Client: A methionine, with its flexible, sulfur-bearing side chain, sits on a helix at the site we are considering on a NIPSNAP domain-containing protein from Pseudomonadota.

The target is: MYVHATLELSYSGVPQFLAIAPRVKALVEAKGVKMVQGLLFTTGRLNTVVHIWKVRDMNHWHDTISSLQTHPDFPEIWAALSASVVDEKLAFAMAAPHFPDA

The starting minibinder is: SEAAALIERAIEYAEREHGFRFASEADRERLERELLALSDEERREAIERFRRGPGFSLFSPPPETYEEAAALHVMNAYSIMRQR

Folding the sequences together gives this model.
């Protein structure tokens, strides 16, 4: 199962987001979630990041997000994310039949 | 039954508010049978776990009502069923 997150960033927030993103990735992956793609758009919709995570199910993702909120680093993480992220669209997905899981 | 009525409202909420869709009517019938096979206690616990924390992002509020949490349970159960 996959989590697809599209993040729209403020122009001034891009550097701050990119600075905190490795910390967020490490904490999320410590819970057995895997970032399988991280994309920063260079054309089209500016200041847009797409993250694709591999999870077992929605419970796994929910538990992971809950653990992040209680992590000692969360105040710093939230300060950076709330200052940089203008909008998030999140969806759960399965592998498409024409591009199955490896 | 009350469980069947809750599941039906939860499906409608998921379709309306989350854009949820079953891949087929057979999938819907199978999932409804699996959800109805839970005891009332099992169903309550599966739903309430989504109310004890955030929604499914740092930027989303947790579900406010039992029915909203039941919609998350339906979508989660369907994702698990689809992987089998």
């Amino acid at each position: 199962m996959y989590v697809h997150a599209t993040l729209e960033l403020s122009y001034s927030g891009v550097p701050q987001f990119l600075a905190i993103a490795p910390r967020v990735k490490a904490l999320v992956e410590a819970k057995g979630v895997k970032m399988v793609q991280g994309l920063l758009f260079t054309t089209g919709r500016l200041n847009t990041v797409v993250h694709i995570w591999k999870v077992r199910d929605m419970n796994h993702w929910h538990d992971t997000i809950s653990s992040l909120q209680t992590h000692p680093d969360f105040p710093e993480i939230w300060a950076a994310l709330s200052a940089s992220v203008v909008d998030e669209k999140l969806a759960f997905a399965m592998a498409a039949p024409h591009f199955p899981d490896a | 039954s009350e469980a069947a009525a809750l599941i039906e409202r939860a499906i409608e909420y998921a379709e309306r508010e989350h854009g949820f869709r079953f891949a087929s009517e057979a999938d819907r019938e199978r999932l409804e049978r699996e959800l109805l096979a839970l005891s009332d206690e099992e169903r309550r616990e599966a739903i309430e776990r989504f109310r004890r924390g955030p929604g499914f992002s740092l930027f989303s509020p947790p579900p406010e009502t039992y029915e909203e949490a039941a919609a998350l349970h339906v979508m989660n159960a369907y994702s698990i069923m689809r992987q089998r």

How should I read your answers?

Consultant: All structures and binding effects here are computed, and none is measured. Each candidate makes replacements in the binder and is compared with the running best, initially the starting design, which has no reliable predicted placement on the target.

Client: What do S57->F and L58->R do in the binder's loop?

Consultant: The predicted effect is negative. The loop gains an aromatic ring and trades a hydrophobic side chain for a charge, but neither version docks convincingly, so contacts cannot explain the loss.

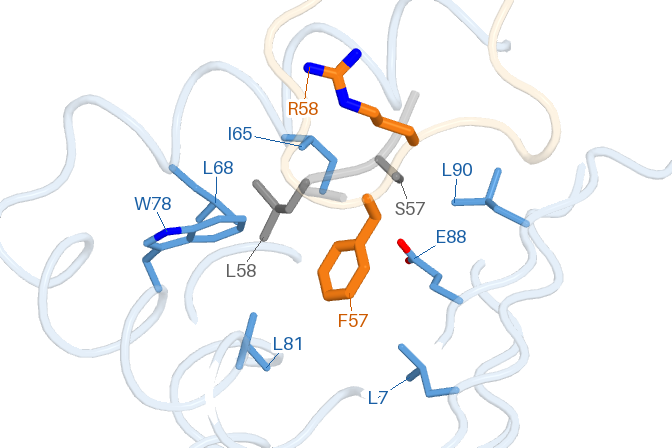
S57->F and L58->R near target I65, W78 and E88, with old side chains gray, new ones orange and target residues blue. Throughout, dashed lines are the polar contacts of just the one model drawn; some don't hold up in repeat predictions, and the text doesn't count them.

Client: And R49->H in helix 3, with Q83->I in helix 4?

Consultant: That candidate comes out behind in the prediction. It gives up a long cation and a hydrogen-bonding amide, and the placement stays uncertain.

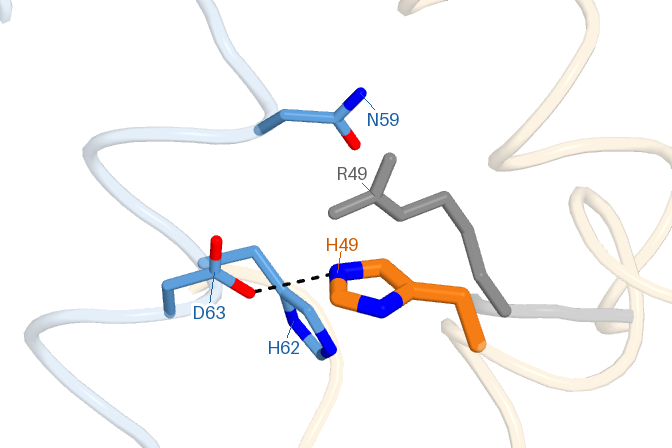
R49->H near target N59, H62 and D63.

Client: How about P54->E in the loop and S79->A in helix 4?

Consultant: Predicted affinity decreases. A rigid proline becomes a flexible acid and a hydroxyl disappears, with no dependable pose to show which matters.

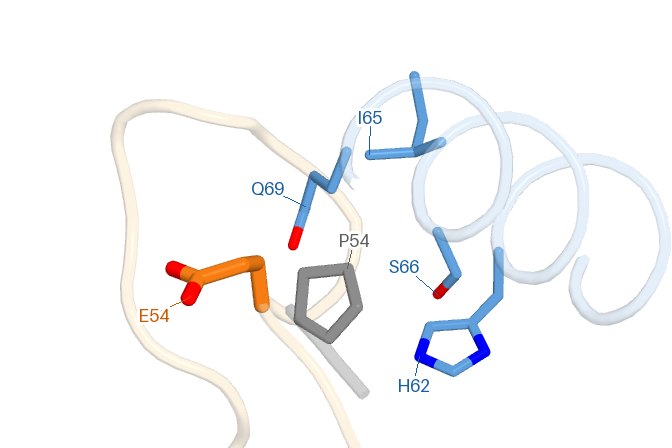
P54->E near target H62, I65, S66 and Q69.

Client: What of L58->S with N76->F in helix 4?

Consultant: The pair is predicted to diminish binding. Making the loop more polar and the helix more hydrophobic leaves the interface undefined.

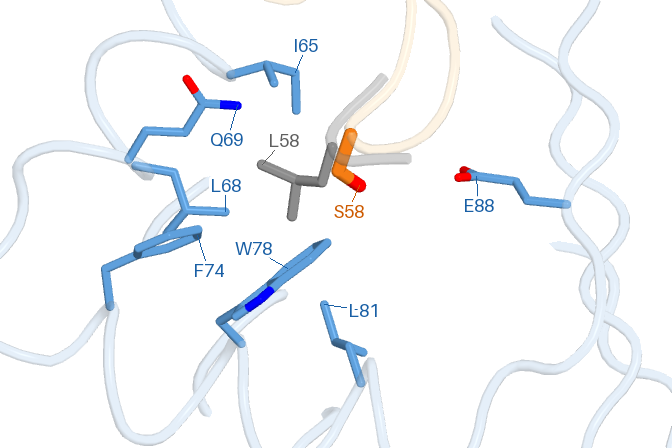
L58->S near target L68, F74 and W78.

Client: Suppose the loop takes F59->M and helix 4 takes Q83->D.

Consultant: The predicted effect is negative. An aromatic ring is lost and an acid added, again without a trustworthy pose. The starting design remains the running best.

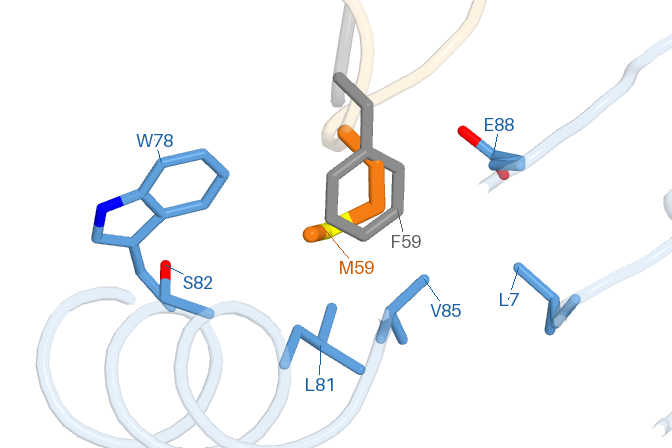
F59->M near target W78, L81, V85 and E88.

Client: What about L72->Y and R82->F, both in helix 4?

Consultant: Predicted affinity increases, and both are carried forward. A defined pose appears, with the binder's F82 against target M94, while its Y72 makes no consistent contact. An aromatic ring suits a methionine neighbor, though the gain cannot be assigned to either replacement alone.

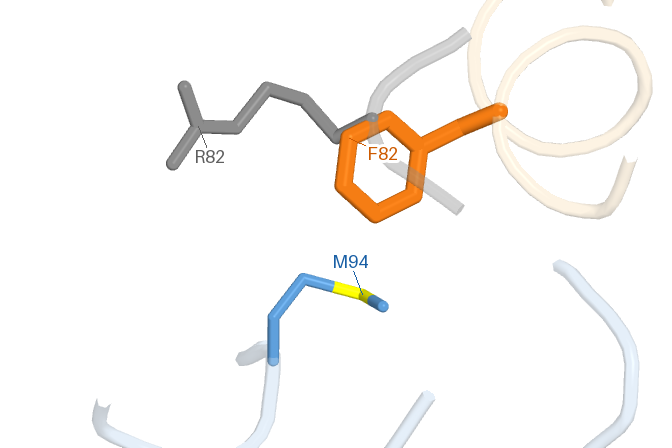
R82->F beside target M94.

Client: From there, what do P54->H and S79->R do?

Consultant: They come out far behind in the prediction. The binder's P54 lies against target I65, S66 and Q69, with a backbone hydrogen bond to H62. Its S79 touches target M1, D57 and M58 and hydrogen-bonds to the M58 backbone. With the replacements the pose becomes unreliable, perhaps because histidine alters the loop's shape or arginine puts a charge among methionines.

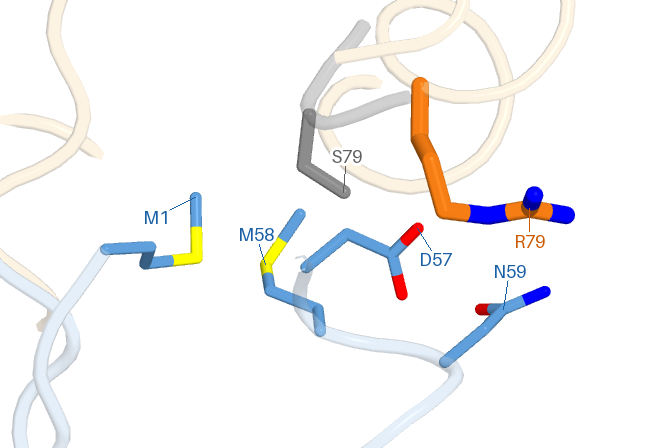
S79->R near target M1, D57, M58 and N59.

Client: And L58->V with F59->R?

Consultant: These are predicted to diminish binding. The binder's L58 rests on target I65, Q69 and F74, and its F59 on W78, L81, V85 and E88. The candidate has no clear pose. Arginine might pair with target E88, but probably makes a poor substitute for a ring on that largely hydrophobic patch.

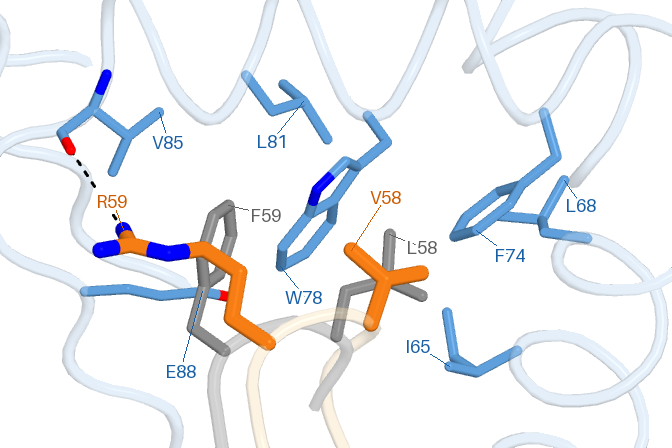
L58->V and F59->R near target F74, W78, L81 and E88.

Client: What happens with L36->A in helix 2 and F56->M in the loop?

Consultant: The predicted effect is strongly positive, making this the running best. Binder position 36 has no lasting target contact either way. Like the phenylalanine, the binder's M56 touches target M58, H62 and F92 and keeps a backbone hydrogen bond to W61, though it no longer packs against W61.

Elsewhere, the binder's F50 moves from target H62 to M58, its Y72 also reaches M58, and its Y78 meets M94. Its L58 leaves target I65, and its N76 loses a hydrogen bond to the N59 backbone. A flexible methionine may let the binder settle differently, but the alanine could contribute indirectly.

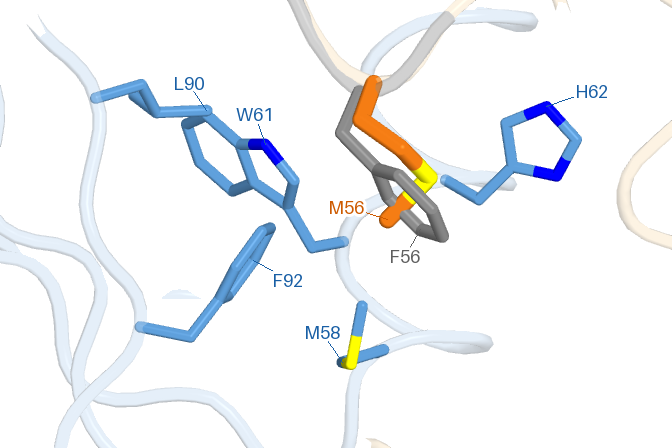
F56->M among target M58, W61, H62 and F92.

Client: How do L58->A and M75->I in helix 4 fare?

Consultant: Predicted affinity decreases sharply. The binder's L58 reaches target L68, Q69 and F74, whereas alanine touches only W78. Binder position 75 contacts target M58 with either side chain. The shortened loop residue is the more visible suspect, although isoleucine's branching could also strain the helix.

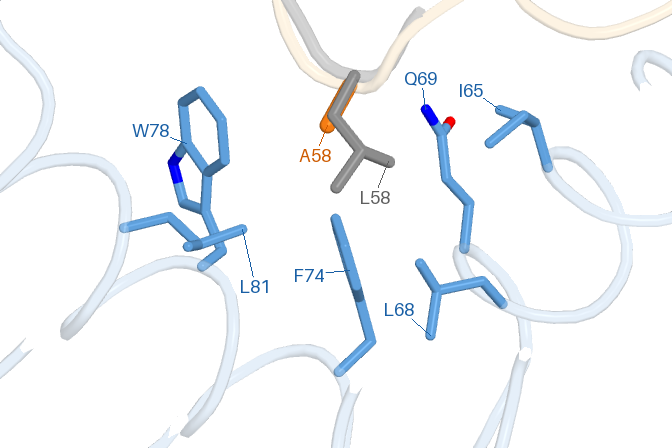
L58->A near target L68, Q69, F74 and W78.

Client: What about P54->H together with F59->N?

Consultant: That falls far behind in the prediction. The docking turns uncertain, leaving no dependable counterpart to proline's contacts along the target's H62 helix or phenylalanine's around W78. A small polar amide probably covers that hydrophobic surface poorly.

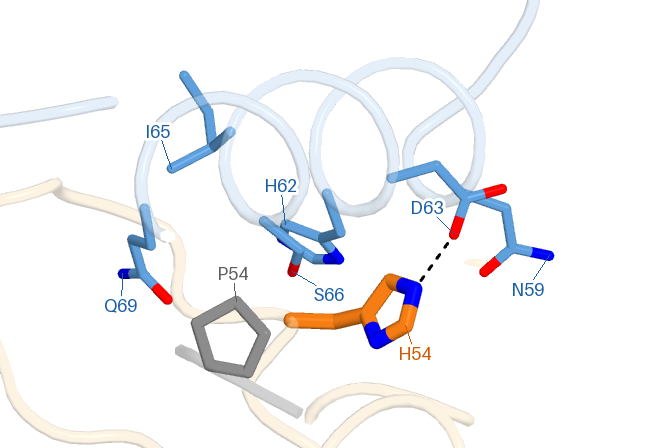
P54->H near target H62, I65, S66 and Q69.

Client: And F50->Q in helix 3 with F59->A?

Consultant: The predicted effect is strongly negative, and no settled pose remains. The binder loses one ring from target M58 and another from the W78 patch. Both losses plausibly cost hydrophobic burial, in unknown shares.

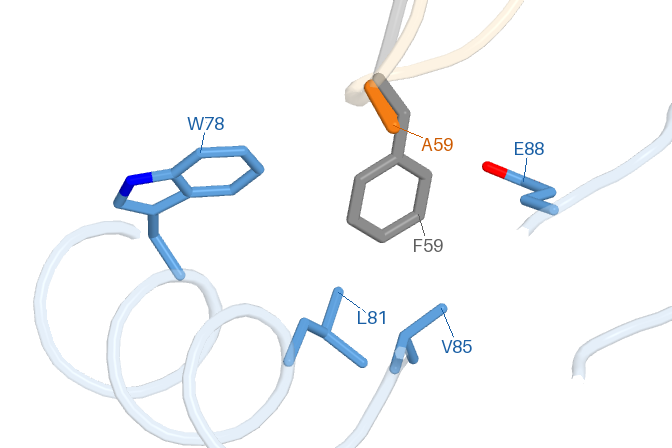
F59->A near target W78, L81, V85 and E88.

Client: What do R49->D and M56->R give?

Consultant: They are predicted to diminish binding greatly, and the placement becomes doubtful. The binder's R49 lies on target N59 and forms a salt bridge with D63, which aspartate would be expected to repel. The incoming arginine, meanwhile, puts a charge where methionine meets target M58 and F92.

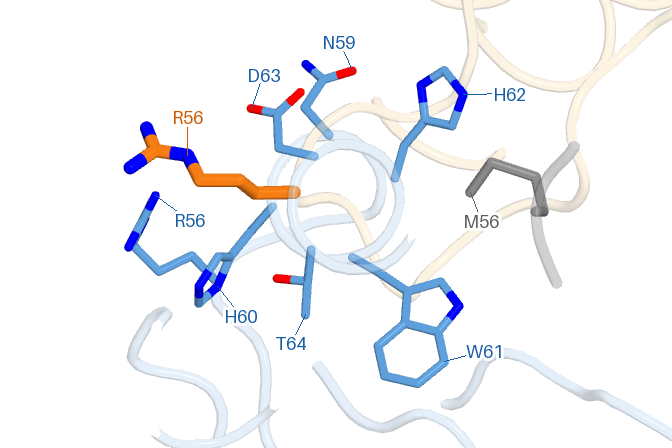
M56->R laid onto the earlier design's pose, near target W61, H62 and D63.

Client: How about S79->F with F82->R, restoring that arginine?

Consultant: This candidate comes out ahead in the prediction and becomes the running best. The binder's S79 touches only target M1 and M94 at this stage, while phenylalanine adds M58 and F92, apparently filling a hydrophobic space between them. The binder's R82 still lies against target M94, so that contact needs no ring, though its Y78 loses touch with M94. The added packing is a plausible cause, but the two replacements are not separated.

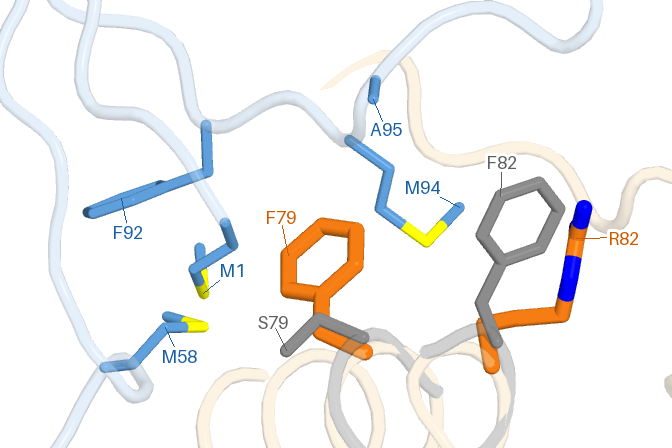
S79->F and F82->R near target M1, M58, F92 and M94.

Client: What follows from R49->Q and M56->I?

Consultant: Predicted affinity decreases steeply. Glutamine hydrogen-bonds to target N59 and, through the backbone, H62, but loses the D63 salt bridge. Isoleucine keeps the bond to target W61 and the F92 contact, yet trades M58 and H62 for L90. The binder's P54 loses its hydrogen bond to target H62, and its M75 leaves M58. New hydrogen bonds from binder R52 and N76 apparently fail to compensate.

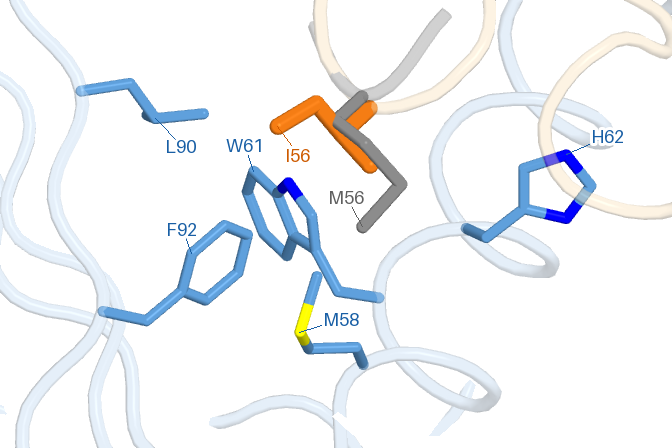
M56->I near target M58, W61, L90 and F92.

Client: And M56->F with F79->Q?

Consultant: The pair comes out well behind in the prediction, by a large margin. Phenylalanine retains methionine's contacts and adds packing on target W61, while glutamine keeps only target M1, losing M58, F92 and M94. That suggests the ring at binder position 79 matters, although phenylalanine at 56 may also fit less well despite touching more.

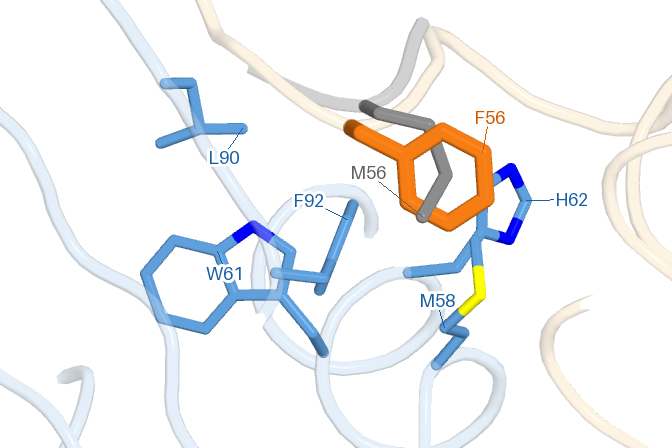
M56->F among target M58, W61, H62 and F92.

Client: What about P54->R and N76->A?

Consultant: The predicted effect is heavily negative. Arginine touches only target Q69, giving up proline's contacts with H62, I65 and S66. Alanine still meets target M58 but lacks asparagine's hydrogen bond to its backbone. The binder's F50 also slips from target M58 to H62, suggesting a shifted fit.

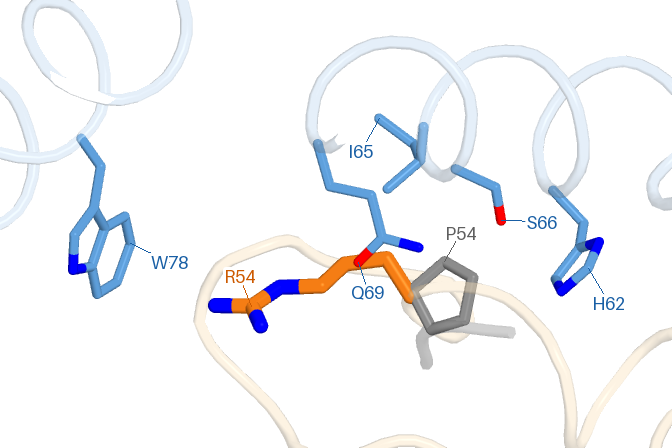
P54->R near target H62, I65, S66 and Q69.

Client: How do G55->R and L58->I in the loop compare?

Consultant: They are predicted to diminish binding severely. Glycine only grazes target H62 and I65, and arginine only H62. Isoleucine keeps target F74 and gains W78 but loses L68 and Q69, while the binder's F50 picks up H62. The loop may depend on glycine's backbone freedom, leucine's shape, or both.

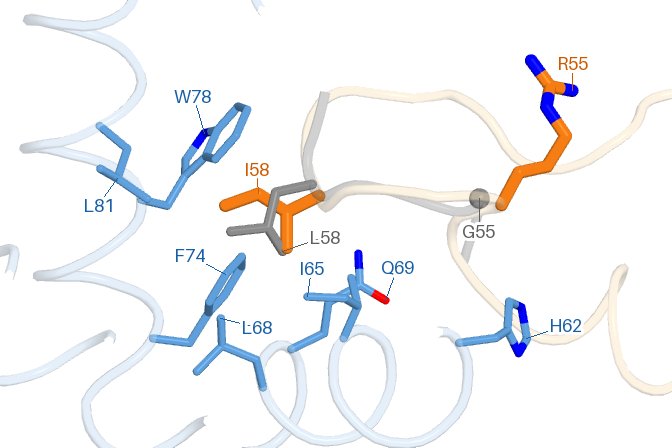
G55->R and L58->I near target H62, L68, F74 and W78.

Client: Which design is best overall?

Consultant: The one carrying L36->A, F56->M, L72->Y and S79->F, with R82 restored. It comes out far ahead of the start in the prediction, with a confidently modelled interface.

Its sequence is: SEAAALIERAIEYAEREHGFRFASEADRERLERELAALSDEERREAIERFRRGPGMSLFSPPPETYEEAAAYHVMNAYFIMRQR

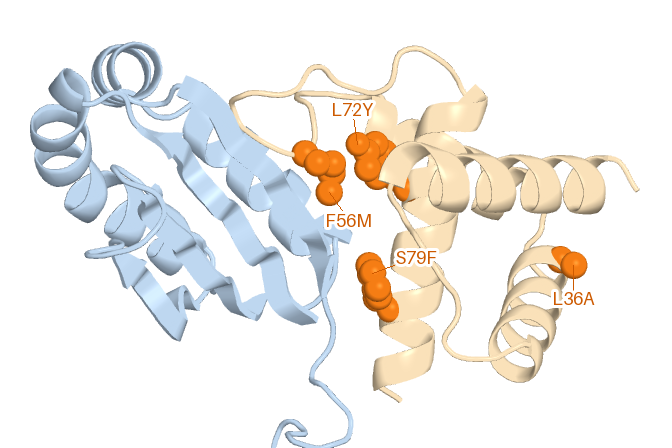
The final complex, with the target pale blue, the binder pale orange and side chains that differ from the start as orange spheres.

Client: So what does this target want from a binder?

Consultant: The predictions favor surrounding target M58 with hydrophobic side chains: the binder's F50, M56, Y72, M75 and F79, the last also reaching target M1, F92 and M94. In the binder's loop, they favor proline at 54 against the target's H62 helix, glycine at 55, unbranched methionine at 56, leucine at 58 against target L68 and F74, and an aromatic ring at 59 on the W78 patch.

Polar contacts complete the modelled interface: binder R49 pairs with target D63, binder S57 bonds to E88, binder N76 to the M58 backbone, and binder Q83 to the backbones of M1 and R56.

The predictions argue against charged or small polar side chains at the hydrophobic positions, shortening or rebranching the binder's L58, and removing its charge at 49. Because replacements come in pairs, these preferences are inferences about each position.